# Designing a minibinder against pyruvate formate-lyase-activating enzyme

The target is pyruvate formate-lyase-activating enzyme from the Terrabacteria group.

Target sequence: MGKIHSIETMGLVDGPGIRVVVFFQGCQLRCVYCHNPDTWDFNAGIEISSDEVLKKVLRYKPYFKQVGGITCSGGEPLMQPEFLLEILKKCENQSIHTALDTSGVGIGNYEEILQYVDLVILDIKHIEEEKYIGICGKNMEEFNKFKRVVNKLNKKLWIRHVVVPGINDTGEHIYKFKDYINTFNNVEKVELLPYHTLGVSKYENMGIEYKLKNTSPLSKDKLEELKKIISI

Starting binder: MEYNLEPFANATPEEILAIMADKADELIAEYGEDGLTPQERELVEKVDRAQESGDPADFEAALRVFVEYNADRFAERHH

Structure prediction before any mutation:
């Protein structure tokens, strides 16, 4: 048994192919740009077994073809390591491709979990300790433990980085970021995601302060400029 | 307008339409026709038209709405 927020069927943007995306409930990070504050509370969500999750995923297996599968996302799947591992093992036993969409900040057991993950989609909050703390409220120690295991197992990576005006939207930062991602062994794809304000209403509905309320979305022109740096 | 069609690379147009139709049916089953957002309603309508006509232009219109729907849900989670 574990806790999920929701299941998104036929997702197109959370890994390769067409995917069933399971949004886990609970996250220990408090990222300033988080669009899913409703996934923070470990006491919320829907209780569900790994067998029930597999049953849902199997209904959509005909649509996976050779590239689709399950994506474990949400709050932070690594905060429920036993439940996550059960799901991943059951999917692998059915030859379903497995992706883990994560911040890299969990409570351990990364080596066993990652044995059953075909693709890691990794959100890198920042590359500098002080800025990382400022964004998500935690130091980089746990992220660095996860990174070491990802590299040890040579896991395929899609790297994502949310670019926020006034925080990490300079060419200088993106050059440093490019150099930093070279310290990962098996990066297949790098995505810069533009900051948007689409999640602000969730904070209002929950009565929670949104720290970036005075920050404009990242412009399309700025995003394209920064993307050119990554392509070099 | 450019859309990422990579998720459909191995699918025929008929398979893609079936996927979109299943999603439309799911939305109706969960929310009812009156409970759909404007975007969800447009998706259902474009898919219905594509199934009815068999016209490539109607298929293209349905596909664009489906891809945009997914992109908007992604943006809501990651922006």
């Amino acid at each position: 048994m574990g806790k999920i927020h929701s299941i998104e069927t036929m997702g197109l943007v959370d890994g390769p192919g067409i995917r069933v995306v399971v949004f886990f409930q609970g996250c220990q990070l408090r990222c300033v740009y988080c669009h899913n504050p409703d996934t923070w509370d470990f006491n919320a969500g829907i209780e569900i077994s790994s067998d029930e999750v597999l049953k849902k995923v199997l209904r959509y297996k005909p649509y996976f073809k050779q590239v689709g599968g399950i994506t474990c996302s949400g709050g932070e799947p690594l905060m429920q390591p036993e439940f996550l591992l059960e799901i991943l093992k059951k999917c692998e036993n059915q030859s379903i491709h497995t992706a883990l969409d994560t911040s890299g900040v969990g409570i351990g057991n990364y080596e066993e979990i990652l044995q059953y993950v075909d693709l890691v989609i990794l959100d890198i909050k920042h590359i500098e300790e002080e800025k990382y703390i400022g964004i998500c409220g935690k130091n980089m120690e746990e992220f660095n433990k996860f990174k070491r295991v990802v590299n040890k197992l040579n896991k395929k990576l899609w790297i994502r980085h949310v670019v926020v005006p006034g925080i990490n939207d300079t060419g200088e930062h993106i050059y440093k970021f490019k150099d930093y991602i070279n310290t990962f062994n098996n990066v297949e794809k790098v995505e810069l995601l533009p900051y948007h304000t689409l999640g602000v209403s969730k904070y209002e509905n929950m009565g929670i302060e949104y720290k970036l309320k005075n920050t404009s979305p990242l412009s399309k022109d700025k995003l394209e400029e920064l993307k050119k740096i990554i392509s070099i | 307008m450019e859309y990422n069609l990579e998720p459909f690379a191995n699918a025929t147009p008929e398979e893609i339409l079936a996927i979109m139709a299943d999603k439309a049916d799911e939305l109706i089953a969960e929310y009812g026709e009156d409970g759909l957002t404007p975007q969800e309603r447009e998706l259902v309508e474009k898919v219905d038209r594509a199934q009815e006509s068999g016209d490539p232009a109607d298929f293209e219109a349905a596909l664009r709405v489906f891809v945009e729907y997914n992109a908007d849900r992604f943006a809501e989670r990651h922006h």

All structures and binding effects described here are computed predictions, not measurements.

## The C-terminal tail and helix 1

In the prediction, E26->Y/F74->Y/R77->W appears to boost binding. In the binder's tail, W77 gives up arginine's salt bridge to target D14 but spreads its ring across target H5, F23, N36, T39 and G74. On helix 3, Y74 adds hydrogen bonds to target R160 and E191, while Y26 on helix 1 trades those to target T9 and Y60 for one to the I7 backbone. The substitutions share the credit, and this variant becomes the parent sequence, which stands until a trial improves on it.

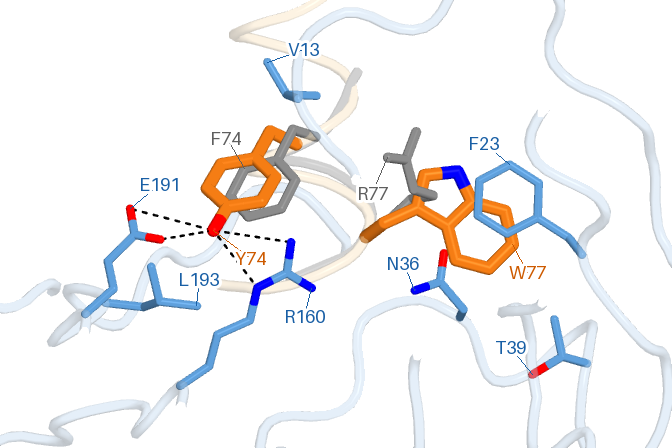
R77->W and F74->Y near target F23, N36, R160 and E191, with old side chains gray, new ones orange and target residues blue. The close-ups each come from a single predicted structure, whose polar contacts are dashed; the discussion ignores those that don't recur across predictions.

When modelled, H79->L seems to hurt binding. The binder's terminal residue still lies against target L193, P194 and H196, and gains a backbone hydrogen bond to H35. The cost may lie nearby, where binder Y74 and H78 lose their packing against target E191 and R160, respectively.

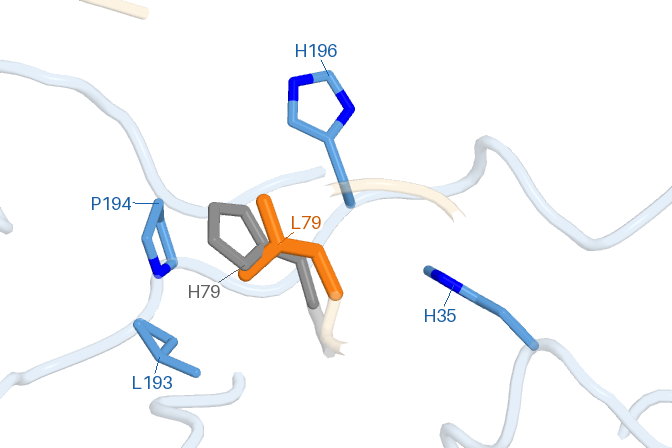
H79->L beside target H35, L193, P194 and H196.

## The N-terminal loop and the charged contacts

The next substitution is F8->R, and the predicted outcome is a large decline in binding. In the binder's N-terminal loop, F8 rests against target L12 and I18, whereas the variant cannot be placed reliably. A charged side chain probably suits this hydrophobic patch poorly.

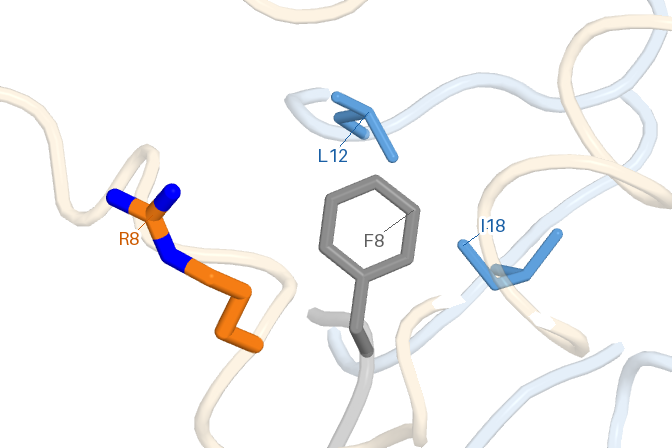
F8->R, overlaid on the parent's pose, with target L12 and I18.

By computation, E15->A/Y69->E/R73->E appears to compromise binding severely, leaving the binding mode uncertain. In the parent sequence, E15 on helix 1 pairs with target K65, while Y69 and R73 on helix 3 engage target E8. Glutamates facing E8 plausibly repel it, although that effect cannot be separated from the loss of E15.

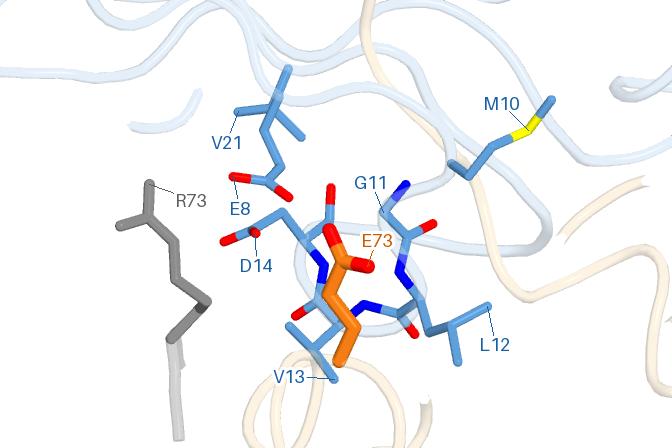
R73->E, overlaid on the parent's pose, near target E8, V13 and D14.

Modelling E76->M suggests little effect on binding. This helix 3 position exchanges a salt bridge with target K202 for packing against L198 and a backbone hydrogen bond to N36, while binder H79 loses its backbone bond to target H196. Gains and losses may cancel, and E76 stays.

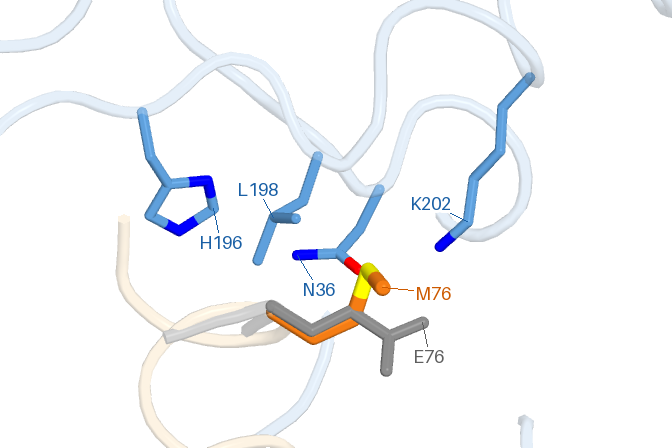
E76->M with target N36, H196, L198 and K202.

Helix 1 receives K23->H, and the computed result is a steep decline. Lysine forms a salt bridge with target E8, bonds to the T9 backbone and lies along M10. Histidine, shorter and mostly uncharged, probably cannot do the same, and no dependable complex emerges.

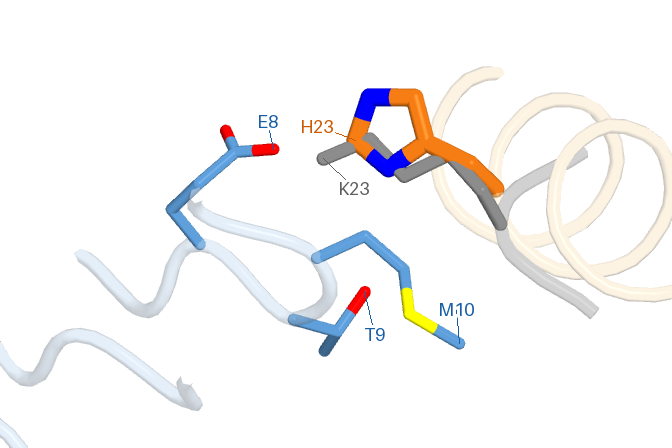
K23->H beside target E8, T9 and M10.

In the prediction, F8->W/I19->L/E76->N appears to weaken binding greatly, and the binder has no settled placement. Binder F8 and I19 normally cover target M10, L12, I18 and Y63 between them. Their replacements remain hydrophobic, so shape may matter, but removing the charge that pairs with target K202 confounds the comparison.

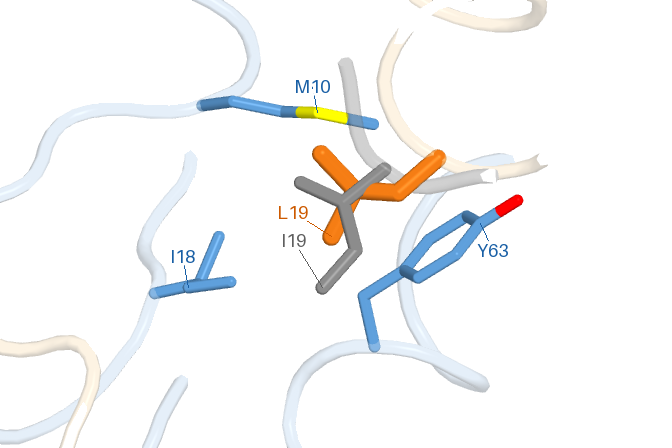
I19->L among target M10, I18 and Y63.

When modelled, A11->H seems to help binding. Alanine at this loop position makes no lasting contact, whereas histidine hydrogen-bonds to the backbone of target Y63 and leans against K65. The longer polar side chain apparently extends the interface without disturbing it. H11 joins the parent sequence.

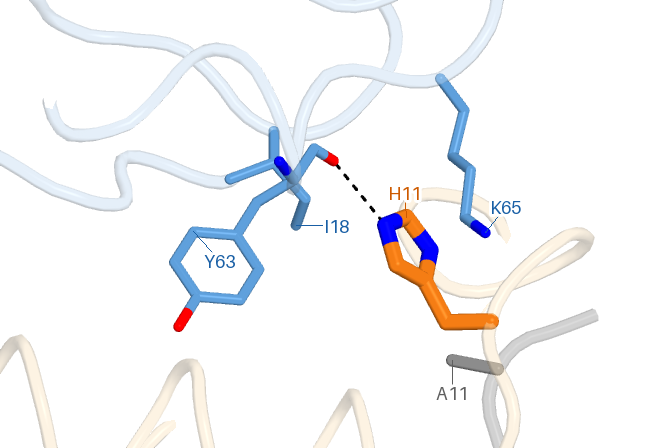
A11->H near target I18, Y63 and K65.

## Packing around target Y63, F23 and M10

The next trial makes P7->Y/A18->Y/W77->Y, and predicted binding falls sharply. In the parent sequence, P7 fits against target L12 and G17, A18 against target Y63, and W77 against the surface around target F23. Tyrosine might crowd the small sites or underfill the large one, but without a trustworthy pose the cause remains open.

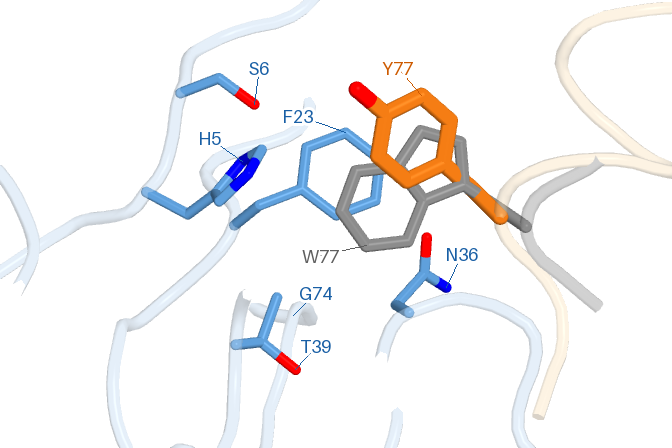
W77->Y with target H5, F23, N36 and T39.

By computation, D22->A appears neutral. This helix 1 position loses its hydrogen bond to target Y63 but still touches that residue, suggesting that the bond contributes little. Such bonds often just replace ones made to water. The parent sequence keeps D22.

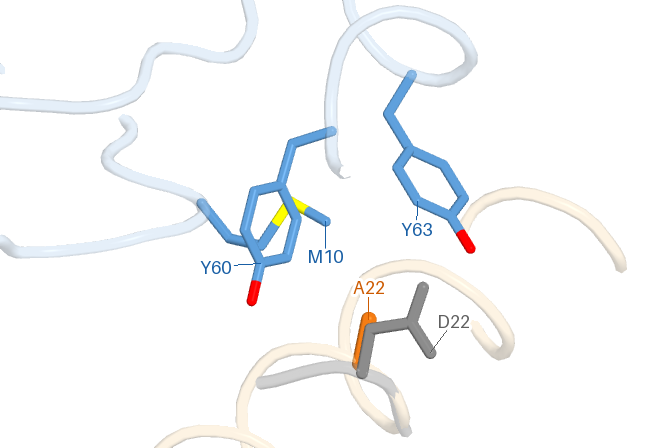
D22->A near target M10, Y60 and Y63.

Modelling W77->D suggests weaker binding. Aspartate retains contact with target F23 and the backbone bond to N36, but loses the packing against H5, N36, T39 and G74. Binder K23 and Y26 also lose contacts, while H11 and A75 gain some. This isolated substitution points to the value of a broad ring at position 77.

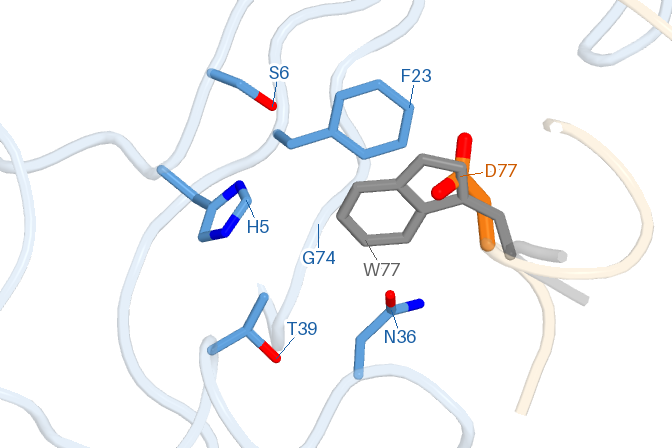
W77->D with target H5, F23, N36, T39 and G74.

Helix 3 receives F66->P, and the predicted outcome is an improvement. Phenylalanine touches target M10 and L12, whereas proline touches only M10. The binder shifts, bringing its F8 and M20 onto target M10 and its H11 onto target I18, although its K23 and Y26 lose hydrogen bonds to the target backbone and K23 leaves M10. Proline usually destabilizes helices, so the benefit may come from this repacking. P66 enters the parent sequence.

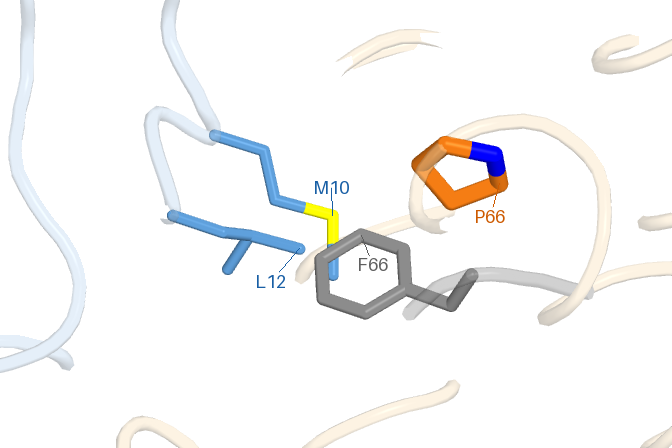
F66->P beside target M10 and L12.

## Helix 3 and the terminal loops

In the prediction, M1->L/Y26->E/W77->R appears to compromise binding severely. Binder position 1 has no stable contact before or after. E26 gains hydrogen bonds to target T9 and Y60 and a salt bridge to K56, but binder D22 leaves target Y60, and R77 keeps none of tryptophan's contacts with target F23, N36 and T39. Given W77->D, losing the ring probably contributes.

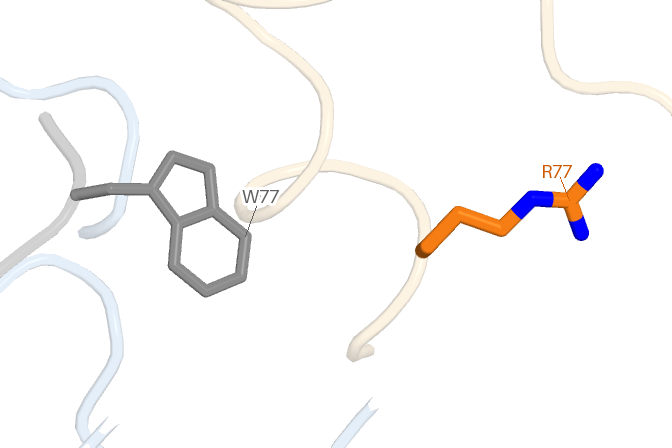
W77->R, with the parent binder overlaid on the new pose.

When modelled, P66->R/R73->M/E76->N seems to hurt binding. Binder R73, which now pairs with target D14 and rests on F23, becomes a methionine that only grazes target E8. N76 keeps a backbone bond to target H35. R66 bonds to the backbone of target M10, but binder F8, I19 and M20 all leave that residue. Either the lost salt bridge or the lost packing could be responsible.

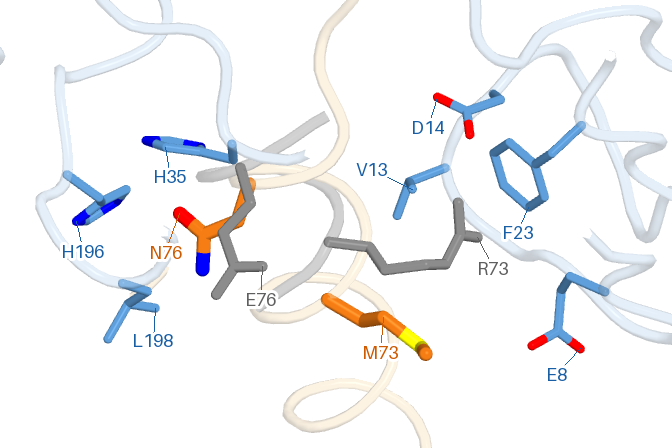
E76->N and R73->M near target E8, D14, F23, H35 and L198.

The binder next takes F8->L/P66->H/E76->N, and computed binding declines. L8 holds target L12 and I18 but no longer reaches M10, and binder D22 loses its backbone bond to target Y60. New hydrogen bonds, from H66 to target M10 and from N76 to target H35 and N36, apparently do not compensate.

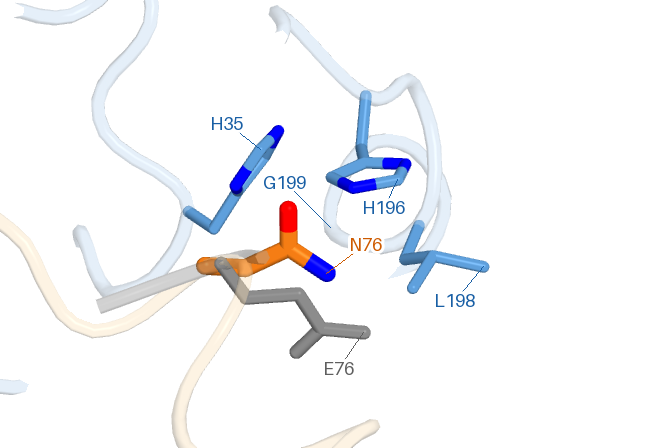
E76->N beside target H35, H196 and L198.

By computation, P7->L/K23->E/H78->N appears to weaken binding greatly. Charge reversal redirects binder position 23 from target E8 to R59. L7 loses target G17, N78 moves from target Y33 and V162 to L193, and binder F8 lifts off target M10 and I18. The new polar contacts may be a poor exchange for this packing.

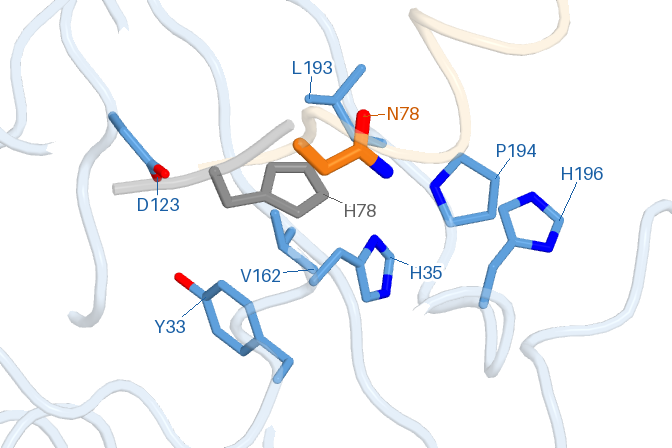
H78->N among target Y33, V162 and L193.

Modelling P7->K/D25->E/P66->A suggests much weaker binding. K7 adds hydrogen bonds to the target backbone at L12 and G15, position 25 loses a marginal contact with target R59, and A66 scarcely reaches target M10. Binder N70, R73 and Y74 lose contacts with target V13, D14 and E191, respectively, so helix 3 may be less well seated.

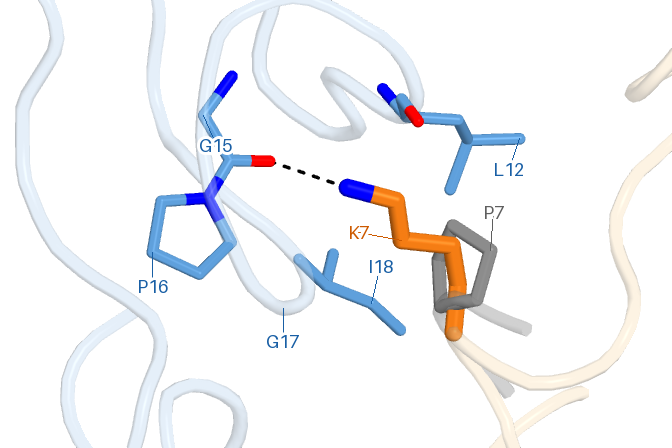
P7->K beside target L12, G15 and G17.

Helix 3 receives Y74->F, and predicted binding is essentially unchanged. The ring still lies against target V13, R160, E191 and L193, losing only its hydrogen bond to E191. The hydroxyl therefore seems dispensable in this background. The parent sequence keeps Y74.

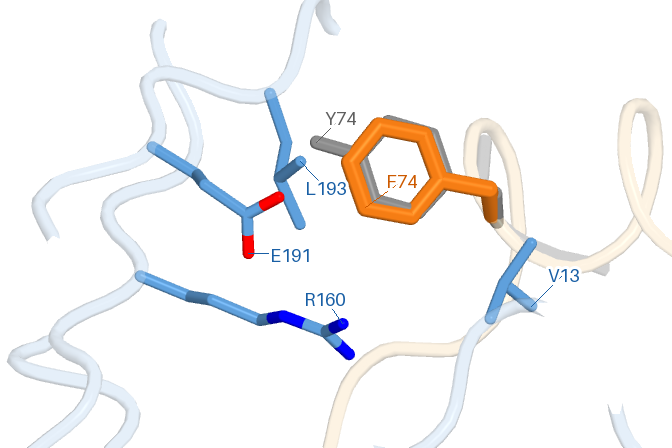
Y74->F with target V13, R160, E191 and L193.

## The whole interface

The best design carries A11->H/E26->Y/F66->P/F74->Y/R77->W and is predicted to bind far better than the starting binder.

Final sequence: MEYNLEPFANHTPEEILAIMADKADYLIAEYGEDGLTPQERELVEKVDRAQESGDPADFEAALRVPVEYNADRYAEWHH

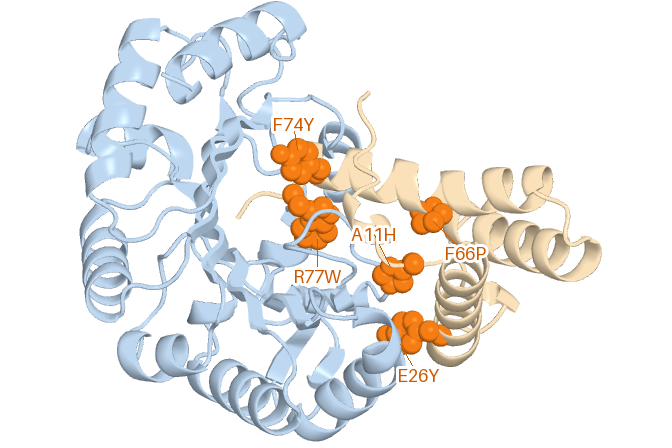
The final complex, with the target pale blue, the binder pale orange and the substituted side chains as orange spheres.

The predictions favor a binder that covers target M10, L12 and I18 with closely fitting hydrophobic side chains, here F8, I19 and M20, flanked by P7 and P66. They also favor tryptophan at binder position 77 against target F23, N36 and T39, and histidine at 11 reaching target Y63 and K65. Positive side chains at 23 and 73 complement target E8 and D14. Position 74 accepts tyrosine or phenylalanine, while alanine at 22 and methionine at 76 are tolerated in earlier parent sequences.

The predictions disfavor arginine at 8, histidine at 23, aspartate at 77 and leucine at 79, each tested alone. Evidence against replacing P7, I19 or R73 comes only from combined substitutions. Across these trials, extra hydrogen bonds seldom make up for lost packing or a broken salt bridge to the target's acidic residues.